Biochemist: The target is an exonuclease from Absicoccus: MIDTYVAFDVETPNTRNDRMSAIGIAVIKKNQIADTFYTLINPETYFNAFHMELTHIGPQTVKHAPTFKQAWPTLETYLDQGILLAHNATFDIHVLLFCLKTYHIPWKSYIDYADTVRIGKACYPELENHRLNTMCDALGIPLNHHNALSDAKACASLFTNFYEQINTDYYIRTFDVAQNKTLKPWQ

The starting binder is a nanobody: QLQLVESGGGLVQPGGSLRLSCEASGFTFSFSTMGWYRQAPGKQRELVAFILFTGITNYADSVKGRFTISRDNAKNTVYLQMNSLRPEDTAIYYCAKAYTGSLSDDESFLDYWGKGTPVTVSS

The predicted pose of the binder on its target:
């Protein structure tokens, strides 16, 4: 029985999407948020103006933050706890994997995940769109958008709502790291 | 609930030493960045030292070489060893927990801080 889900969200310093400047995590156990984690990350690369304005994270903000490599032992303890969740999940998974590759950090070969955008479309097809803020407004979930912890917690809260409505197992996918693609589902 | 309880402050002569302790509860201590701030009468609160959840330490220039921050995750405790104390080190010292995995003089980085422990270095 799938018991643990791990929602996460990353912020990026620029449009290359190969580094992160923050990560937020919310762990779901028994369909409730049981734990959270948030850290700034020194991305060791440039920030563009758009990302700084969007996220309020810049070079001075991360000056003394850990690098991804330094944070990874702690991040791994959270991210290995269960099925990953993200809102528009392939974006966050790609950023995470690119960070691991950049710092030469081995991890798992297969990532089980679900995309809360896809589940949201199934549960709430009537909404104008399935952006995180639209879904949170419709469901009365508090959101400080473009803050990685707030976004991860919101993603987790969306999932706990979906879990009560449909069989979310049908939306779990497996990403093959070596092939850099999501495997086709069986049946 | 989240609690930070400082101890170890007191009166000491210039050149002396003190060790501050901060016991934490209500959160996962080993995954938290912790630090010390101080505020002297009539001055702004300033960051003294912090220790990342990774174990990496950072110090204000004014205390570098004299103060050492450390943590004991088994006891949920962060320490500040203060050596070669000077009259300008006189302040209330506050233990702090970061919101962001780092600390700065910017209060948006703080999640919580304690009631403080007074340190007086009299000449």
């Amino acid at each position: 029985m799938i018991d643990t889900y791990v929602a996460f969200d990353v912020e990026t310093p620029n449009t290359r999407n190969d580094r992160m400047s923050a990560i937020g995590i919310a762990v779901i156990k028994k369909n409730q948020i049981a734990d959270t984690f948030y850290t700034l990350i020194n991305p060791e690369t440039y920030f563009n103006a758009f990302h700084m304005e969007l996220t309020h994270i810049g070079p001075q903000t991360v000056k003394h933050a850990p690098t991804f490599k330094q944070a990874w032992p702690t991040l791994e303890t959270y991210l290995d706890q269960g099925i990953l969740l993200a809102h528009n999940a392939t974006f966050d998974i790609h950023v995470l994997l690119f960070c691991l590759k950049t710092y030469h950090i081995p991890w798992k070969s297969y990532i089980d995940y679900a995309d809360t955008v896809r589940i949201g479309k199934a549960c709430y097809p009537e909404l104008e769109n399935h952006r995180l803020n639209t879904m949170c407004d419709a469901l009365g979930i508090p959101l400080n958008h473009h803050n990685a912890l707030s976004d991860a917690k919101a993603c987790a809260s969306l999932f706990t709502n979906f879990y009560e409505q449909i069989n979310t197992d049908y939306y779990i996918r497996t990403f093959d790291v070596a092939q850099n693609k999501t495997l086709k589902p069986w049946q | 609930q989240l609690q930070l309880v400082e101890s170890g402050g007191g009166l000491v002569q210039p050149g002396g030493s003190l060790r501050l302790s901060c016991e934490a509860s209500g959160f996962t201590f080993s995954f938290s960045t912790m630090g010390w701030y101080r505020q002297a009468p009539g001055k702004q609160r300033e960051l003294v030292a912090f220790i990342l959840f990774t174990g990496i330490t950072n110090y204000a220039d004014s205390v570098k070489g004299r103060f050492t921050i450390s943590r004991d995750n088994a006891k949920n405790t962060v320490y500040l060893q203060m050596n070669s104390l000077r009259p300008e080190d006189t302040a209330i010292y506050y233990c702090a927990k970061a919101y962001t995995g780092s600390l700065s003089d910017d209060e948006s980085f703080l999640d919580y801080w304690g009631k403080g422990t007074p340190v007086t270095v009299s000449s």

Where do they meet?

Structural biologist: Every structure and binding effect here is computed; none is measured. With each chain numbered sequentially, the site spans the target's strand from Phe37 to Leu40, its loop from His64 to Pro66, and helical residues including Gln70, Thr74 and Tyr78. All three CDRs, the binder's recognition loops, touch it.

Biochemist: Does the first trial, F31T, improve the fit?

Structural biologist: No, predicted binding worsens. In CDR1, Phe31 rests against the target's Phe37, Thr74 and Tyr78. Threonine offers less nonpolar surface, which may matter in this background, but the variant cannot be placed reliably. The starting design remains the current lead.

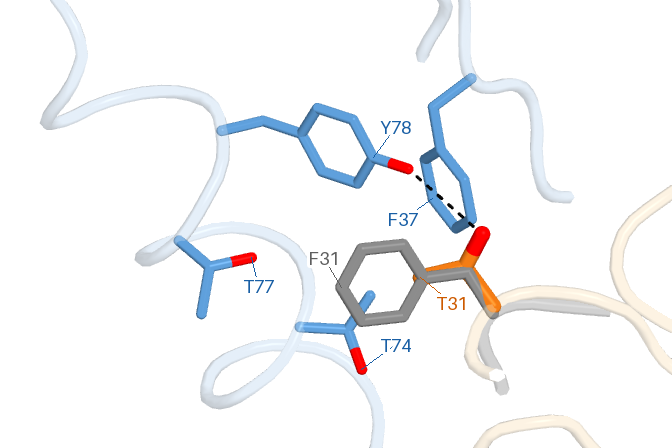
F31T, with the old side chain gray, the new one orange, and target residues Phe37, Thr74 and Tyr78 blue. Here and below, any dashes link polar atoms that lie close in one sampled model; only those that persist from model to model count as bonds in the text.

Biochemist: Were the binder to carry F31Y and N58L, how would it fare?

Structural biologist: Likely far worse, so neither stays. Tyrosine adds a hydroxyl to the CDR1 ring, while leucine cannot make the hydrogen bond from CDR2's Asn58 to the target's His64. No dependable arrangement emerges, and either could be responsible.

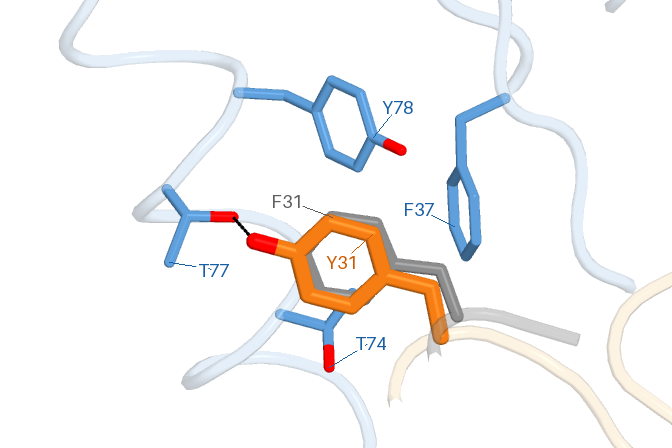
F31Y beside the target's Phe37, Thr74 and Tyr78.

Biochemist: Do L52R and F53N favour or disfavour binding?

Structural biologist: They strongly disfavour it in the prediction and are dropped. In CDR2, Leu52 touches the target's Pro66, and Phe53 nestles among its Phe37, Thr39, Pro66, Ala71 and Thr74. Charged and polar replacements probably suit this largely nonpolar patch poorly, though their placement is uncertain.

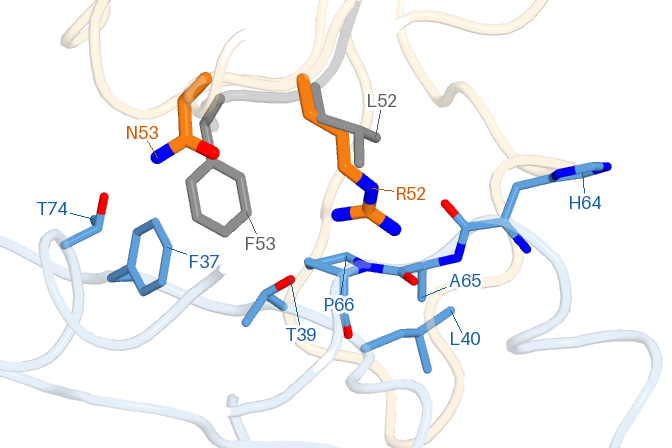
L52R and F53N overlaid on the earlier pose, near the target's Phe37, Thr39 and Pro66.

Biochemist: Would Y99K be worth keeping?

Structural biologist: Not here; modelled binding declines. In CDR3, Tyr99 lies against the target's Tyr38 and Leu149 and hydrogen-bonds to its Asn147. This version of the binder may depend on those contacts; lysine's own are unresolved.

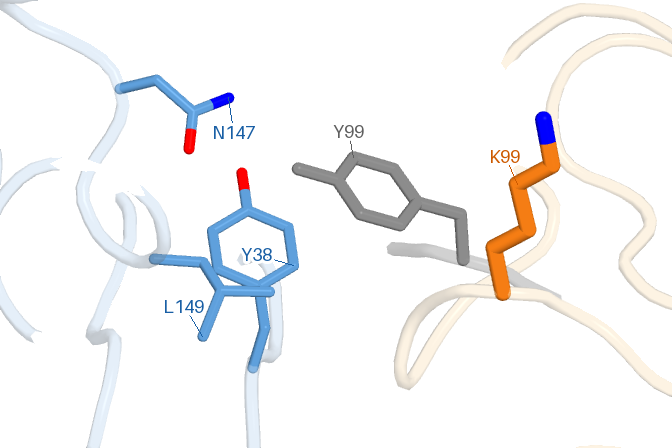
Y99K beside the target's Tyr38, Asn147 and Leu149.

Biochemist: Does T100W damage the interface?

Structural biologist: Yes, binding likely suffers badly, so threonine stays. The binder's Thr100 sits against Tyr38 and Leu40 of the target's strand. An indole may be too bulky there, although no trustworthy complex shows this.

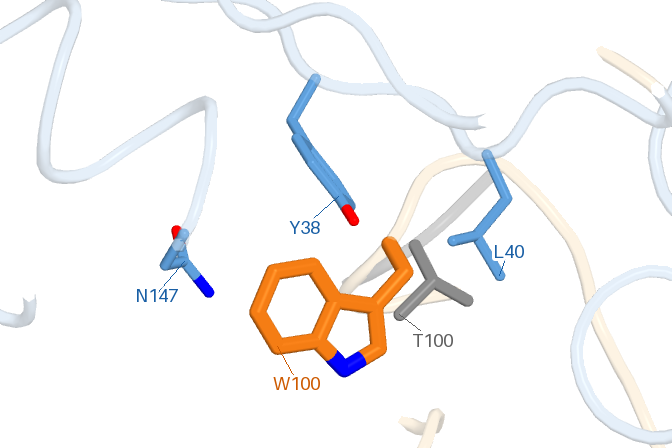
T100W beside the target's Tyr38 and Leu40.

Biochemist: How would binding shift with F53T, I56N and Y99I?

Structural biologist: It would likely weaken sharply, so the current lead stands. The binder gives up two contacting aromatic rings, plus Ile56, which leans on the target's Gln70. Lost packing is plausible, but the geometry is uncertain and the substitutions cannot be judged separately.

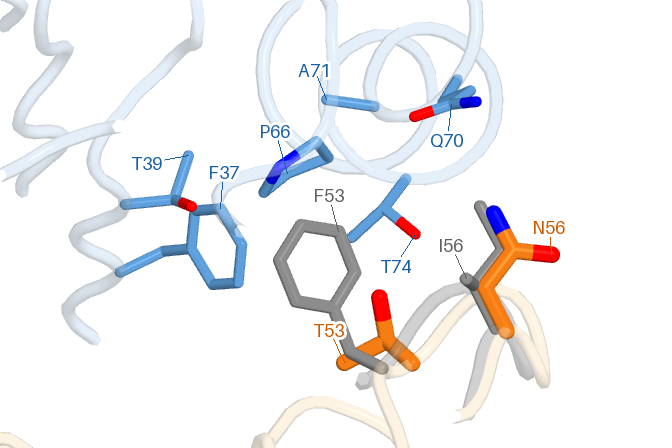
F53T and I56N overlaid on the earlier pose, near the target's Phe37, Pro66 and Gln70.

Biochemist: Does S102T improve complementarity?

Structural biologist: Yes, predicted binding improves greatly, making this the current lead. In CDR3, Thr102 keeps serine's contact with the target's Ala65 and adds a hydrogen bond to the backbone of its His64. The extra methyl may hold the hydroxyl in a useful orientation.

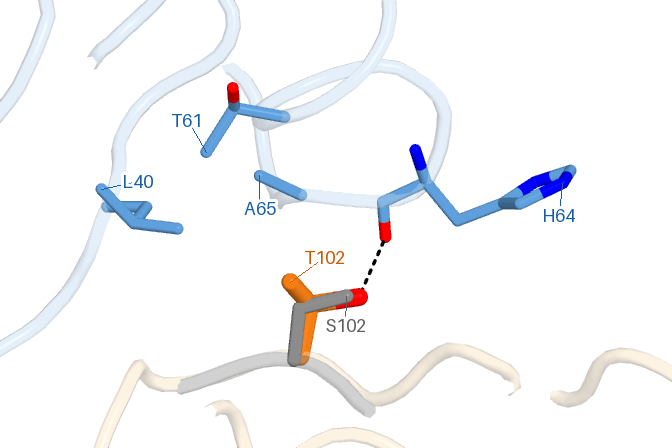
S102T beside the target's His64 and Ala65.

Biochemist: How would that binder fare with F31T and A98S?

Structural biologist: Likely better, and both carry forward. The binder's Phe31 now touches the target's Thr74 and Tyr78; Thr31 keeps both, reaches its Phe37 and hydrogen-bonds to Tyr78. Binder position 98 makes no lasting contact either way, and Asn58 and Tyr99 lose some packing. Since F31T alone hurts the starting design, its effect may depend on Ser98 or Thr102.

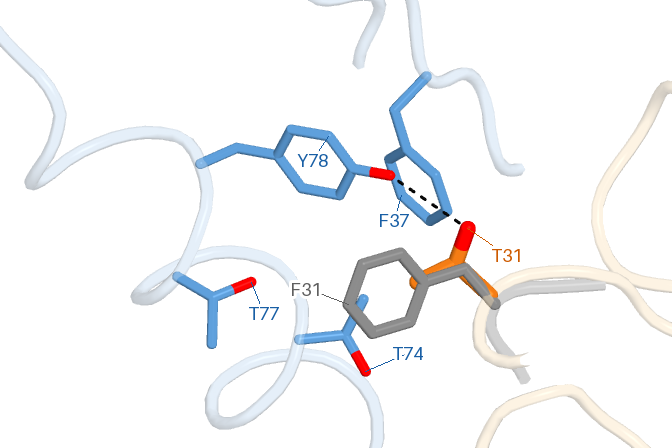
F31T among the target's Phe37, Thr74 and Tyr78.

Biochemist: Do I56Q, Y99K and L110V together favour binding?

Structural biologist: They are predicted to, and they join the current lead. The binder's Gln56 still lies against the target's Gln70, and its amide adds a hydrogen bond that isoleucine cannot make. Binder residue 99 only grazes the target's Tyr38 before and after, perhaps explaining why lysine is now tolerated. Residue 110 makes no stable contact, and the binder's Thr100 loses its packing against Tyr38. The new bond may help, but nothing isolates it.

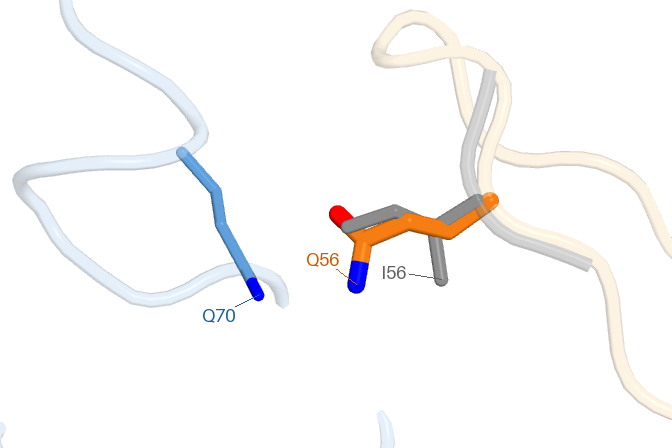
I56Q beside the target's Gln70.

Biochemist: Would T102L be worth adopting?

Structural biologist: No, computed binding declines steeply. Leucine touches the target's Leu40 and Ala65 but forfeits the bond to its His64 backbone. Elsewhere, the binder's Thr100 regains target Tyr38, while Phe109 loses target Thr61. Added nonpolar contact apparently cannot replace a well-placed hydroxyl.

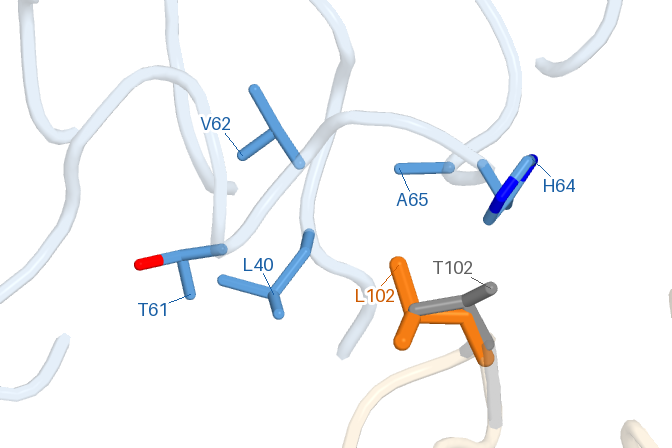
T102L beside the target's Leu40, His64 and Ala65.

Biochemist: Do F53L, T102N and F109Y harm the interface?

Structural biologist: Yes, binding likely suffers greatly, and none is kept. They remove the binder's Phe53 ring, replace its hydrogen-bonding Thr102 and add a hydroxyl to Phe109, which meets the target's Leu40 and Thr61. Without a reliable complex, the cause stays open.

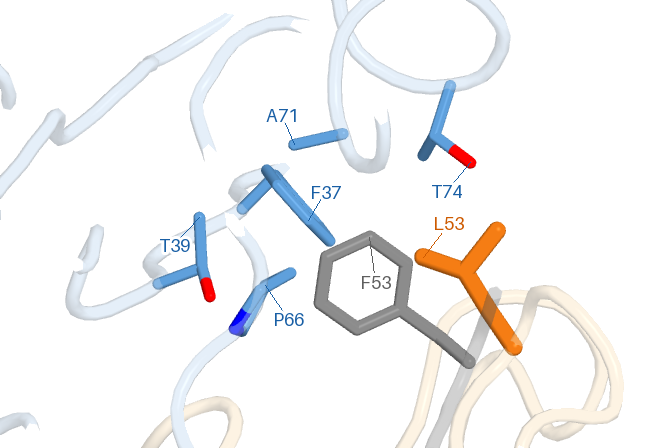
F53L overlaid on the earlier pose, near the target's Phe37, Pro66 and Ala71.

Biochemist: What happens to binding with T54R and G101S?

Structural biologist: It would probably weaken a great deal, so both are set aside. In the current lead, Thr54 touches the target's Gln70, and Gly101 skims its Tyr38, Thr39 and Pro66. The variant sits differently: Arg54 hydrogen-bonds to the target's Tyr163 and Ile166 backbones, among other contacts, and Ser101 to its Asp112 and Thr174. New bonds elsewhere need not mean a better interface.

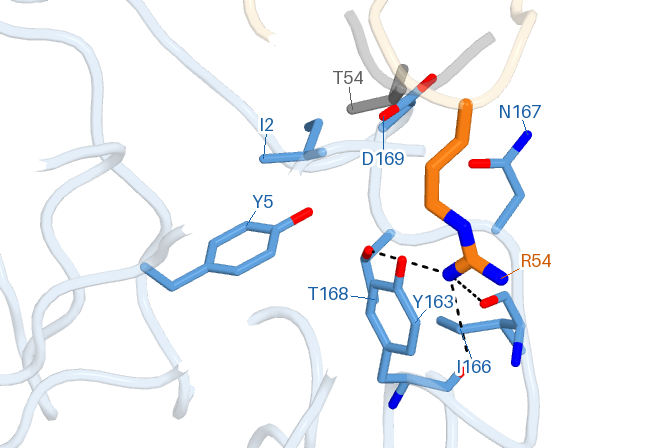
T54R near the target's Tyr163, Ile166 and Asp169, with the old binder overlaid on the new pose.

Biochemist: Do T28A and G101F give a better fit?

Structural biologist: No, predicted binding is far worse, and neither stays. Thr28 in CDR1 has no persistent target contact. A ring replacing the binder's Gly101 might crowd the target's strand or distort CDR3, but the variant has no clear placement.

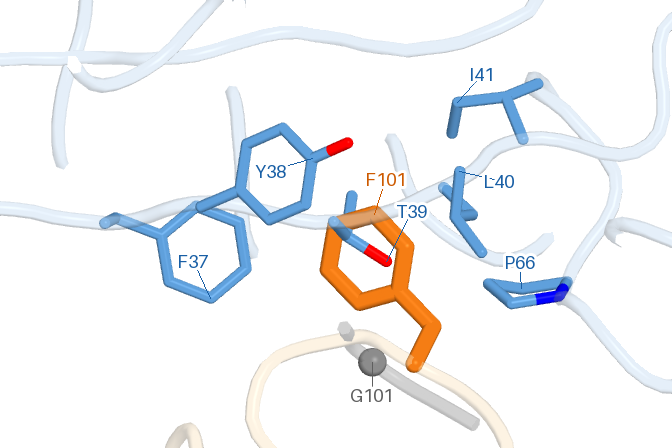
G101F overlaid on the earlier pose, near the target's Tyr38, Thr39 and Pro66.

Biochemist: How would a binder with T28E, F50P and G101Y compare?

Structural biologist: Likely far worse, leaving the current lead unchanged. Besides adding charge at 28 and bulk at 101, it loses Phe50's ring against the target's His64. Proline could also disturb the binder's backbone. With no credible arrangement, these possibilities remain tangled.

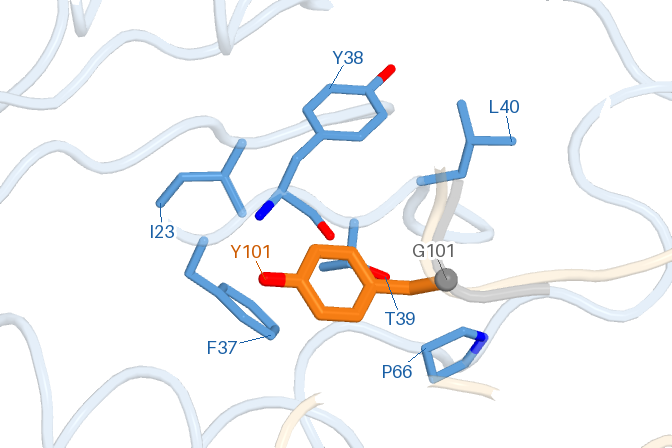
G101Y overlaid on the earlier pose, near the target's Tyr38, Leu40 and Pro66.

Biochemist: Does G101D alone favour or disfavour binding?

Structural biologist: It is expected to disfavour it strongly, so glycine stays. Aspartate's contacts cannot be assigned, but this trial isolates the position. I infer that CDR3 needs glycine's small size or backbone freedom where it passes the target's strand; the charge may also hurt.

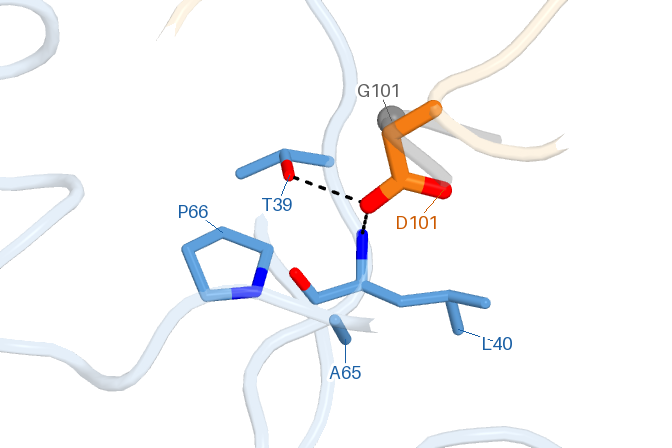
G101D beside the target's Thr39, Leu40 and Pro66.

Biochemist: Would F53Y and T54E be worth keeping?

Structural biologist: No, modelled binding falls sharply. Tyrosine would bring a hydroxyl into the largely nonpolar surroundings of the binder's Phe53, and glutamate a charge beside the target's Gln70. Either could be costly to bury, though neither is placed with confidence.

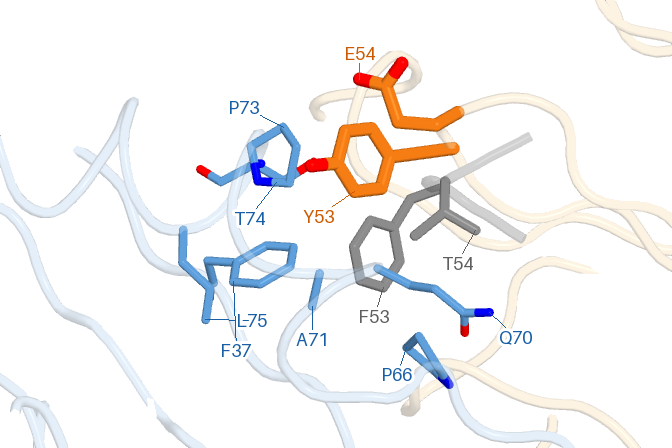
F53Y and T54E overlaid on the earlier pose, near the target's Phe37, Gln70 and Thr74.

Biochemist: Do F53W, T54Y and T100I damage the interface?

Structural biologist: Yes, binding likely suffers severely, so none carries forward. The binder's Trp53 keeps phenylalanine's partners and hydrogen-bonds to target Thr74, Tyr54 bonds to target Gln70, and Ile100 adds contact with target Tyr38. However, the binder's Thr31 loses its Thr74 contact and Tyr78 bond, and Gln56 no longer rests on Gln70. Larger side chains may gain contacts at their neighbours' expense.

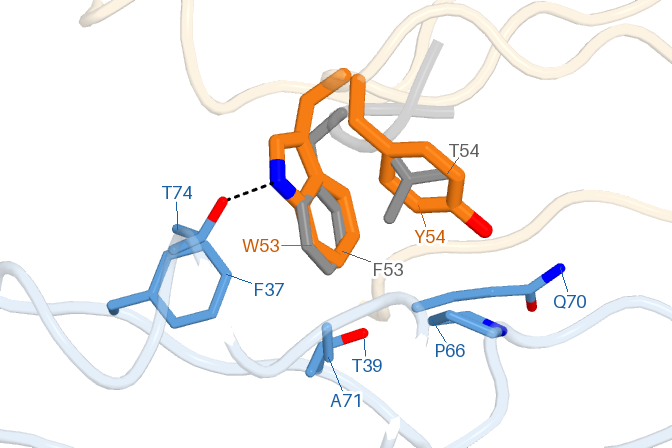
F53W and T54Y beside the target's Pro66, Gln70 and Thr74.

Biochemist: Which design ranks best overall?

Structural biologist: The one carrying F31T, I56Q, A98S, Y99K, S102T and L110V, with a confidently modelled interface and far better predicted binding than the start: QLQLVESGGGLVQPGGSLRLSCEASGFTFSTSTMGWYRQAPGKQRELVAFILFTGQTNYADSVKGRFTISRDNAKNTVYLQMNSLRPEDTAIYYCAKSKTGTLSDDESFVDYWGKGTPVTVSS

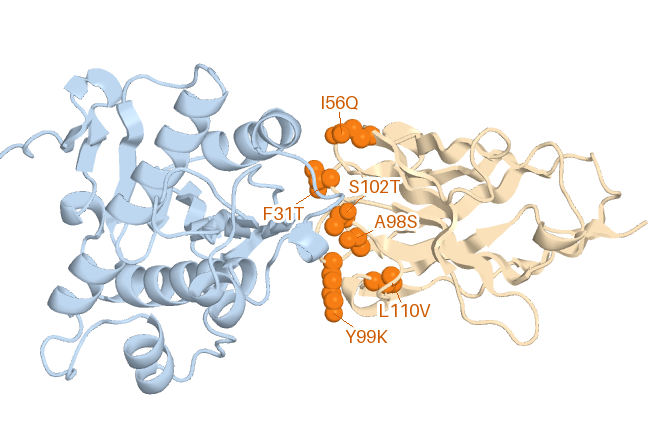
The final complex, with the target pale blue, the binder pale orange and substituted side chains as orange spheres.

Biochemist: So what does this target want from a binder?

Structural biologist: The predictions favour a nonpolar centre: the binder's Phe53 between the target's strand and helix, Phe50 and Leu52 against its loop, and Phe109 on its Leu40 and Thr61. Around that, they favour neutral hydrogen-bonding side chains. The clearest case is Thr102, reaching the target's His64 backbone. Less firmly established are Thr31, Gln56 and Asn58, paired respectively with the target's Tyr78, Gln70 and His64. CDR3 fares best with Gly101 and a compact Thr100, whose backbone bonds to that of the target's Leu40.

They argue against tryptophan at binder position 100, leucine at 102 and replacing Gly101. Every variant lacking Phe53 also fares far worse, though always alongside other substitutions. Positions 31 and 99 appear to depend on context, so judge them in the binder that will carry them.